User: The target is a PTS EIIB type-3 domain-containing protein from Spiroplasma.

Target sequence: MKKICLVCSAGISTKTIVEKINNVLVQDNKEWKFEAVTVNNLNINDYDIVLLTPQVEYLKNKIIGMLPENKDIKVEVLPSNLYVKNDANSIIDFTANI

Starting binder: SRLEEFLEQYREGVRTGESPEYASIFIDAILADRDEELKRRYARILLEELREEEKRKGGREPLIRVLEAFLSQ

Predicted complex (target, then binder):
């Protein structure tokens, strides 16, 4: 099971898109799970991929500084156009090509 | 309105020097709102104010790009 977090400020807009994404993943029988996580609640060791929403991109260097040396955790910023499009398949496709 | 409350929190954040955090929260609230006309109205307001802060302090470009992408839909 690959775990992906979508990191947000307050988690207001991201809960709905994460639910949509996970419904698609289950329907497609894919061994992935997305979670919406606020920056303040992020436990980076829980995830294989950390997707930053664009509004928290300014924290990217701080988040990269949290990376453990012994685990390959990928940190990427979700492009603004994909984020505002709010489309589950587009985000899944982006994530698959990291 | 609830978005008006977030706008006031952002403006207070500008006065105290914490505007990126409050802008990030306000964008999250804007994108979550179900009223398409209201969210577009507040997105335009925040975009203009972020552009002013960009001129003064820099460091707002990713926040500006989110709002520009949203408004171009």
């Amino acid at each position: 099971m690959k775990k992906i977090c979508l990191v947000c400020s307050a988690g207001i807009s991201t809960k709905t898109i994460v639910e949509k994404i996970n419904n698609v993943l289950v329907q497609d029988n894919k061994e992935w799970k997305f979670e919406a996580v606020t920056v303040n609640n992020l436990n980076i060791n829980d995830y294989d991929i950390v997707l930053l929403t664009p509004q928290v991109e300014y924290l990217k260097n701080k988040i990269i500084g949290m990376l453990p040396e012994n685990k390959d955790i990928k940190v990427e910023v979700l492009p603004s156009n994909l984020y505002v499009k709010n489309d589950a398949n587009s985000i899944i496709d982006f994530t698959a090509n990291i | 309105s609830r978005l008006e409350e977030f706008l006031e929190q952002y403006r207070e954040g500008v006065r105290t020097g914490e505007s990126p955090e409050y802008a990030s929260i306000f964008i999250d609230a804007i994108l979550a709102d179900r009223d398409e006309e209201l969210k577009r109205r507040y997105a335009r307001i925040l975009l203009e104010e972020l552009r002013e802060e960009e001129k003064r302090k820099g460091g707002r470009e990713p926040l500006i790009r989110v709002l520009e992408a949203f408004l171009s839909q």

Expert: All structures and binding changes here come from a computational model, and none is measured.

User: What does I25L/L31E do in the first round?

Expert: Predicted binding is far weaker. In the starting design, which is the reference, binder Ile25 only grazes target Ser9 and Ala10, while Leu31, also in helix 2, rests against target Tyr83. The variant has no reliable placement. A charge may suit that aromatic neighbor poorly, but the two changes cannot be separated.

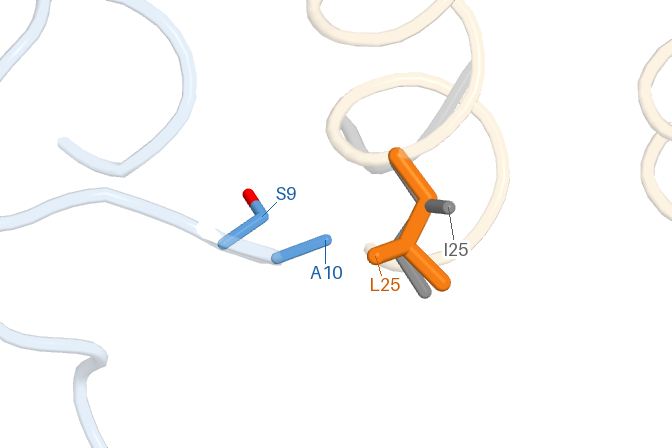
I25L overlaid on the reference pose near target Ser9 and Ala10, with the old side chain gray, the new one orange and target residues blue. In every panel, a dashed line is a polar contact in that particular model; a bond that most other predictions lack is treated as absent in the text.

User: How does I27V fare?

Expert: It ranks lower than the reference. Ile27, in the binder's helix 2, packs against target Gln55, and with valine the model cannot settle on a pose. Valine is one carbon smaller, so it may fall short of that contact.

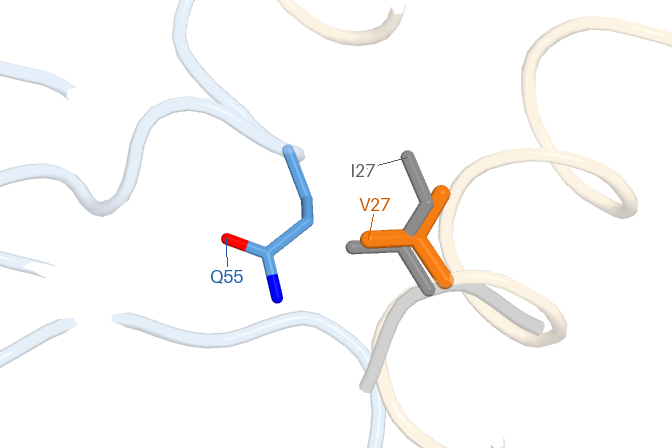
I27V beside target Gln55.

User: What about A29M/F70D?

Expert: Predicted affinity decreases sharply. Binder Ala29 in helix 2 brushes target Ile12, and Phe70 in helix 4 brushes target Val84. The variant's placement is uncertain, so the contacts explain little. Trading an aromatic ring for a charge could disturb the binder's own packing, though the methionine may also contribute.

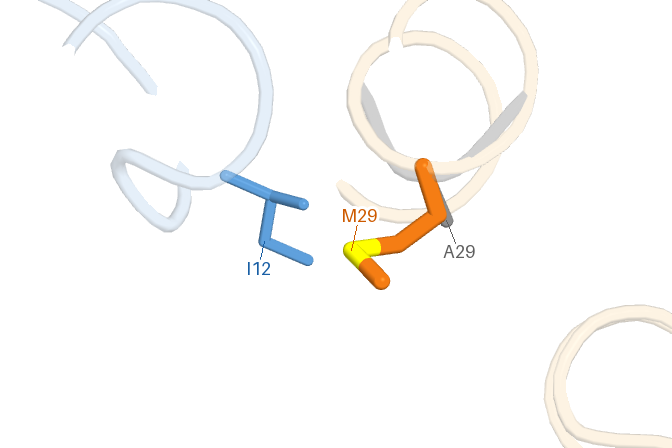
A29M superimposed on the reference pose, next to target Ile12.

User: What happens with S24A?

Expert: Predicted binding is essentially unchanged. Binder Ser24, in helix 2, hydrogen-bonds to target Ser9 and the backbone of Gln55. Alanine gives up the bond to Gln55 but still packs against it, and bonds to Ser9 through its own backbone. The hydroxyl appears dispensable here, and the reference stays.

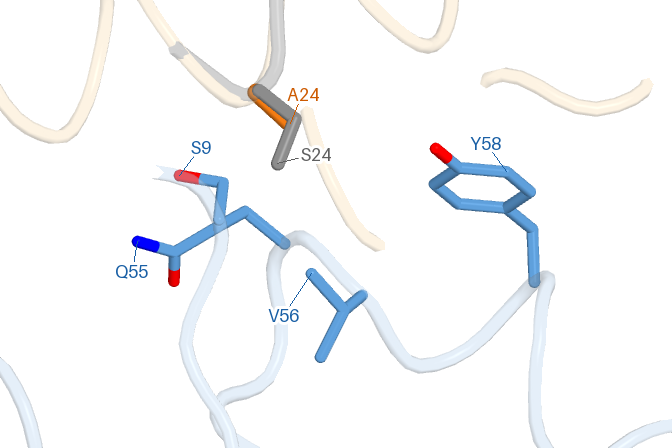
S24A among target Ser9, Gln55, Val56 and Tyr58.

User: And D28Y?

Expert: The design is predicted to bind more weakly. Binder Asp28, in helix 2, hydrogen-bonds to the target's loop backbone from Ala10 through Ser13 and to the Ser13 side chain, and it packs on Ile12. Tyrosine yields no dependable pose. Backbone NH groups in a loop can cradle a carboxylate, a role that a bulky neutral ring probably cannot fill.

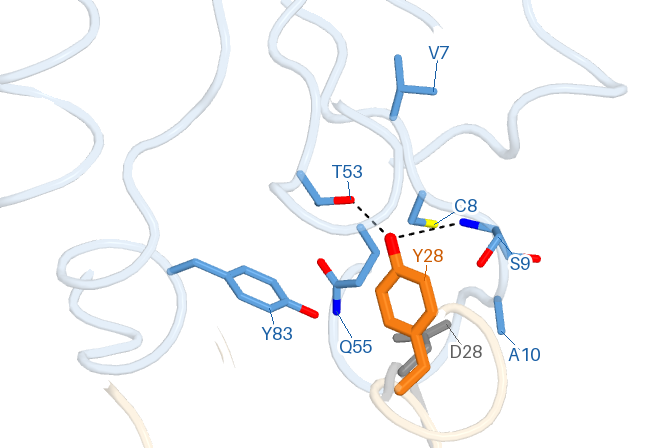
D28Y with nearby target residues, including Cys8, Ser9, Ala10 and Gln55.

User: What comes of A29L?

Expert: It ranks about level with the reference and is not carried forward. Leucine turns the binder's glancing touch on target Ile12 into real packing, and binder Asp28 gains contact with target Ala10. There seems to be room for a larger nonpolar group, but little reward for it.

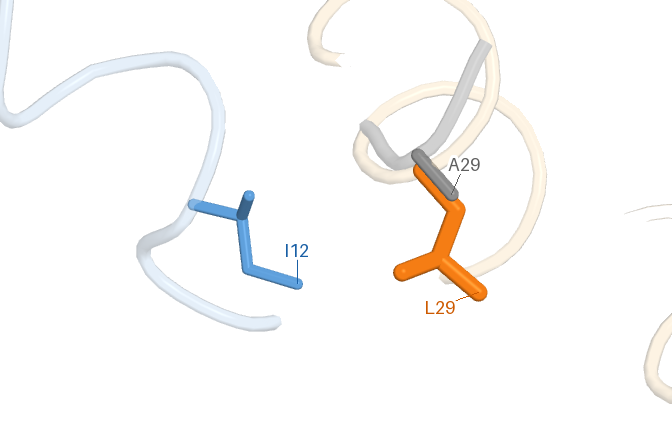
A29L next to target Ile12.

User: How does R65Y/A69L compare?

Expert: The modelled interface deteriorates badly. In the binder's helix 4, Arg65 skims target Ser80, while Ala69 sits against Ser80 and Val84. The variant cannot be placed with confidence. Leucine may crowd the spot that alanine fills, but this round cannot distinguish that from an effect of the tyrosine.

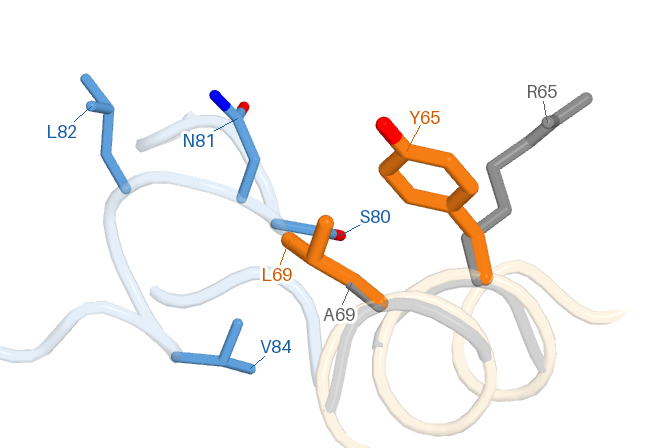
R65Y/A69L laid over the reference pose, near target Ser80, Asn81, Leu82 and Val84.

User: What does Q73M give?

Expert: Predicted affinity holds about steady, so the reference remains. At the binder's C-terminal end, methionine packs on target Val84 just as glutamine does. Elsewhere, binder Ser24 loses its hydrogen bond to target Ser9, and binder Asp28 loses its bond to the target's Ala10 backbone. A more hydrophobic tail brings no evident net benefit.

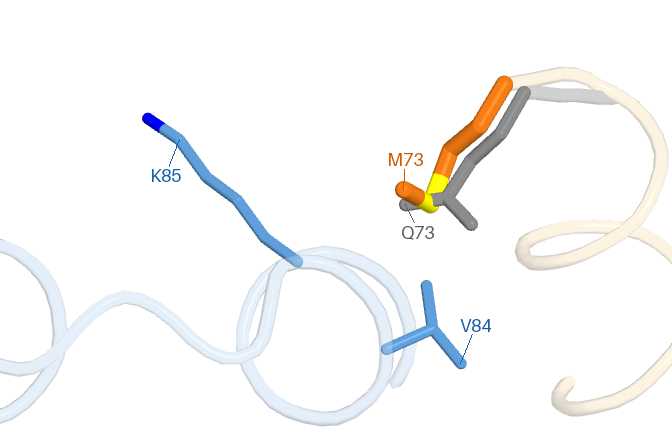
Q73M beside target Val84 and Lys85.

User: What about A29T/P62K?

Expert: This pair ranks lower. Binder Ala29 lies at the edge of target Ile12, and Pro62, in helix 4, packs against target Glu57. Lysine might seem a natural partner for that glutamate, but no trustworthy pose emerges to show such a pairing. Threonine's lower helix preference or the loss of proline's rigidity could be responsible.

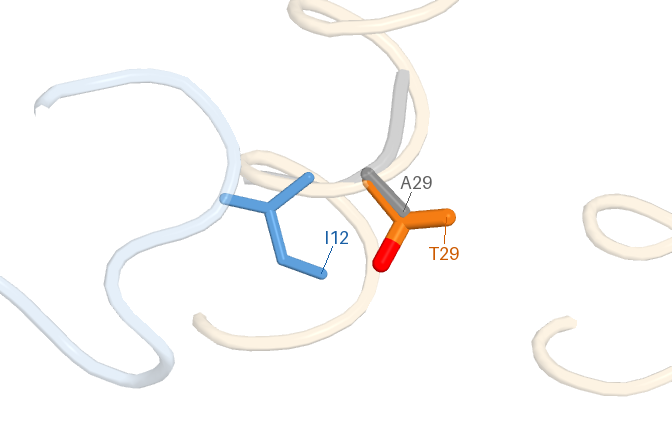
A29T mapped onto the reference pose, beside target Ile12.

User: How does I25T do?

Expert: Predicted binding stays much the same, and the change is not kept. Where binder Ile25 hardly reaches the target, threonine hydrogen-bonds to target Ser9 through both its side chain and its backbone. Binder Ser24 loses its own bond to Ser9, however, so the gain and loss may cancel.

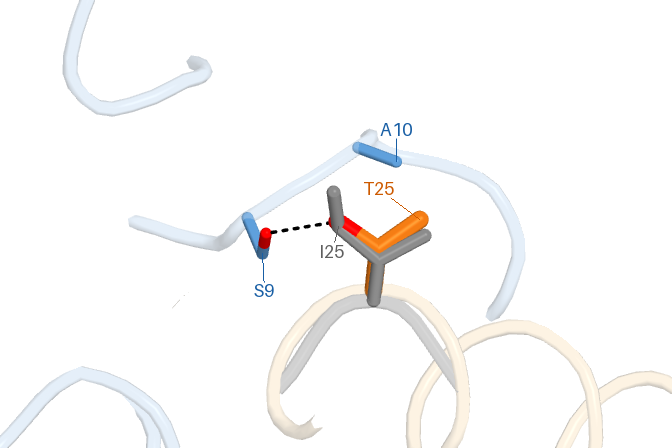
I25T near target Ser9 and Ala10.

User: What happens with D28E?

Expert: The design is predicted to bind much more tightly, and it becomes the reference. Aspartate bonds to the target backbone from Ala10 through Ser13, whereas glutamate bonds from Ser9 through Ile12. It gives up Ser13 and the packing on Ile12, but packs on target Ser9 and Gln55 and hydrogen-bonds to Gln55. Binder Ile25 also settles against target Ala10. The extra methylene probably lets the carboxylate sit better in the loop while linking it to Gln55.

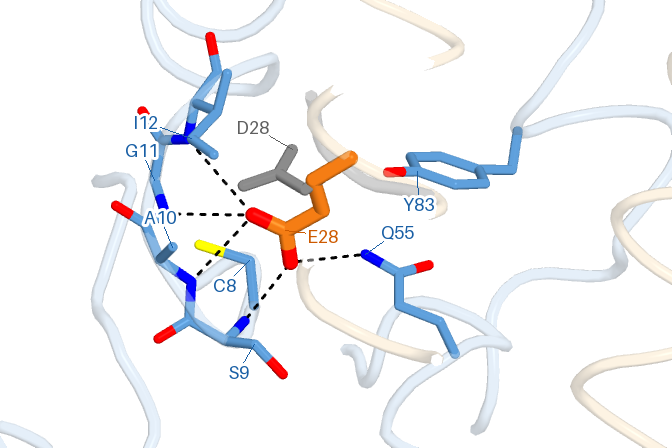
D28E with the target loop from Cys8 to Ile12, plus Gln55 and Tyr83.

User: What does P20K/L63Q do on that background?

Expert: Predicted affinity increases, and both changes join Glu28 in the new reference. In the binder's helix 2, Lys20 packs on target Tyr58 as proline did. In helix 4, Gln63 keeps leucine's packing on target Gln55 and adds a hydrogen bond to its backbone, while binder Ser24 loses its bond to that backbone. An amide plausibly suits this polar spot, but neither change is tested alone, so the credit belongs to the pair.

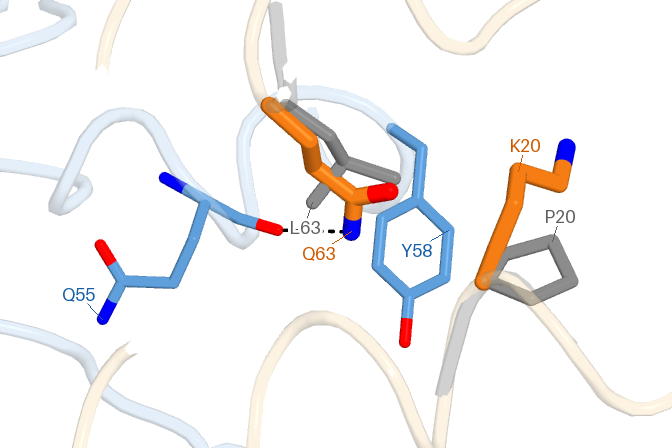
P20K/L63Q with target Gln55 and Tyr58.

User: And E28D, with that pair in place?

Expert: The design ranks far below the reference. Binder Asp28 still hydrogen-bonds to target Gln55 and the backbone of Ser9 and Ala10, but lacks glutamate's bonds to Gly11 and Ile12. Binder Ile25 also comes away from target Ala10, and binder Val66 from target Tyr83. Since the charge is the same, reach seems to be what matters.

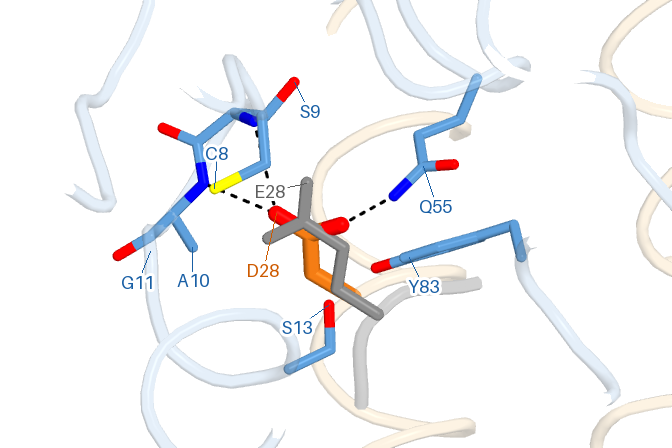
E28D with target residues including Ser9, Ala10, Gly11 and Gln55.

User: How does I25P/V66I turn out?

Expert: Predicted binding is much weaker. Binder Pro25 only grazes target Ala10 and Ile12, where isoleucine packs on Ala10. In helix 4, binder Ile66 keeps valine's contacts with target Pro54 and Tyr83 and adds Gln55. Binder Lys20 leaves target Tyr58, and binder Ser24 switches its hydrogen bonding from target Ser9 to Gln55. Proline may distort helix 2 close to Glu28, though the larger residue at 66 could also shift the fit.

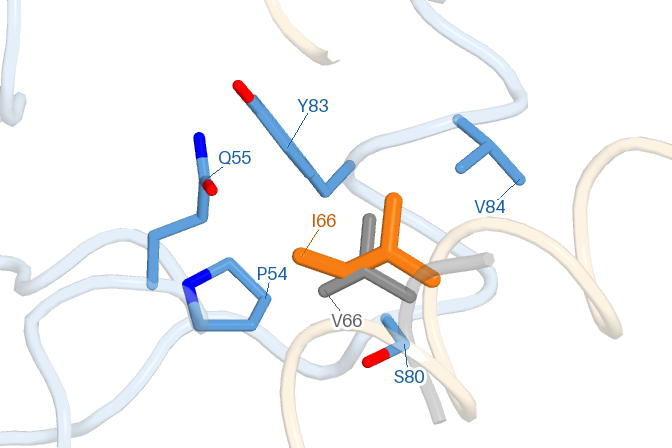
V66I among target Pro54, Gln55, Ser80, Tyr83 and Val84.

User: What about A69L by itself?

Expert: Predicted affinity decreases. Binder Leu69 retains alanine's contacts with target Ser80 and Val84 and adds Asn81, while binder Arg65 gains packing on Ser80. Yet binder Phe70 and Gln73 both lose Val84, and Glu28 loses its bond to the target's Ile12 backbone. The larger side chain may wedge helix 4 outward, which would also fit the result for R65Y/A69L.

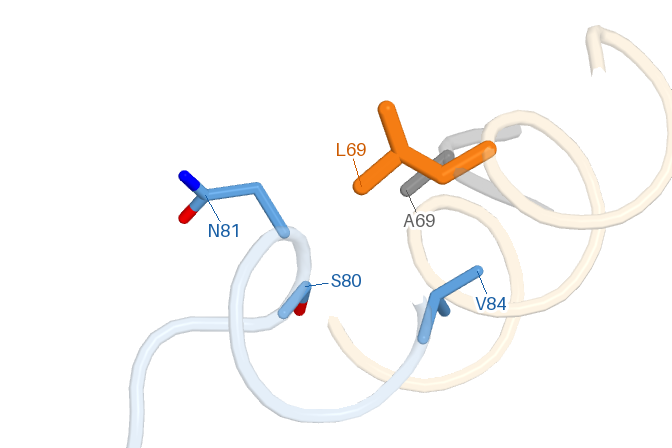
A69L against target Ser80, Asn81 and Val84.

User: What does K20A/E28M give?

Expert: The modelled interface deteriorates severely. In the reference, binder Lys20 packs on target Tyr58 and Glu28 bonds to the target's Ser9 loop and Gln55, but the variant has no convincing pose. Methionine has length without a carboxylate to accept those bonds. That is a likely cause, although shortening residue 20 may add to the loss.

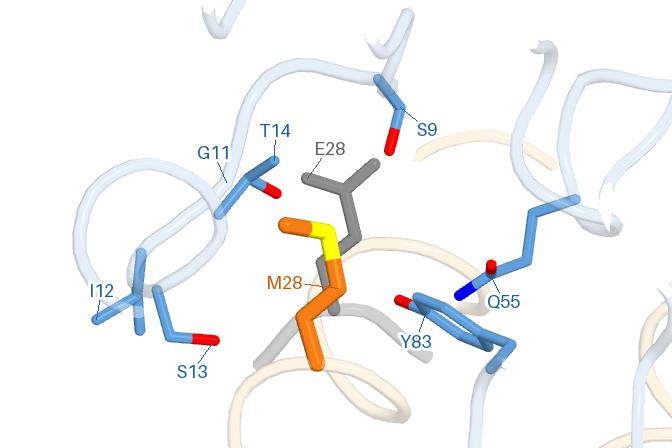
E28M with target residues including Ser9, Gly11, Ile12 and Gln55.

User: And E28Y?

Expert: It is predicted to bind far more weakly. Binder Tyr28 packs against target Cys8, Ser9, Ser13, Thr14, Thr53 and Gln55, and hydrogen-bonds to Thr53 and the Ser9 backbone. However, glutamate's bonds to the target backbone from Ala10 through Ile12 and to Gln55 are gone. Binder Ile25 loses target Ala10, binder Ala32 loses target Ile12, and binder Ser24 trades its bond to target Ser9 for one to the Gln55 backbone. As D28Y also suggests, filling the site seems no substitute for a carboxylate.

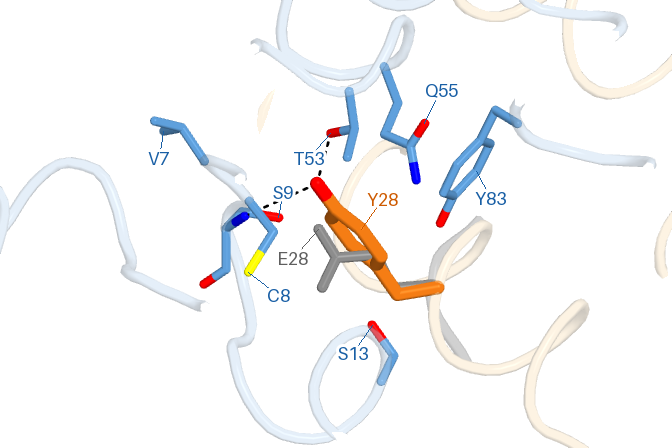
E28Y with target residues including Cys8, Ser9, Ser13, Thr53 and Gln55.

User: Which design is best overall?

Expert: The one carrying P20K/D28E/L63Q. It ranks far above the starting design, and its interface is predicted with confidence.

Final binder: SRLEEFLEQYREGVRTGESKEYASIFIEAILADRDEELKRRYARILLEELREEEKRKGGREPQIRVLEAFLSQ

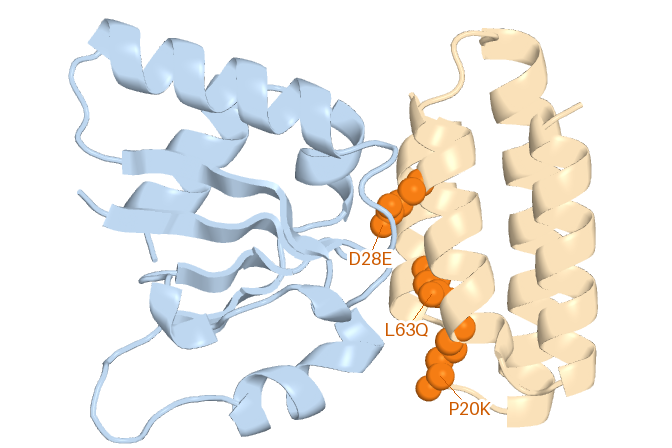
The whole final complex, with the target pale blue, the binder pale orange and the side chains that differ from the start as orange spheres.

User: What does this target want from a binder?

Expert: Above all, the predictions favor glutamate at binder position 28, where it bonds to the target backbone from Ser9 through Ile12 and to Gln55. Aspartate appears too short, tyrosine ranks lower on both backgrounds, and methionine does poorly in the one pair that includes it.

Around target Gln55, they favor isoleucine over valine at binder position 27, and glutamine at 63 together with lysine at 20, which lies against target Tyr58. Nonpolar contacts complete the modelled interface: binder Phe6 and Ala32 on target Ile12, Ile25 on Ala10, Leu31 on Tyr83, Val66 on Pro54 and Tyr83, and Phe70 on Val84. Target Glu57 packs against binder Pro62 and forms a salt bridge with binder Arg65. Binder position 69, facing target Ser80 and Val84, does better with a small alanine than with leucine.

On the starting background, the binder tolerates alanine at 24, threonine at 25, leucine at 29 and methionine at 73, with no predicted gain. Proline at 25 and acidic residues at 31 or 70 look best avoided, though each appears only alongside another change. Overall, the predictions favor a well-placed carboxylate and a close fit around it over added bulk.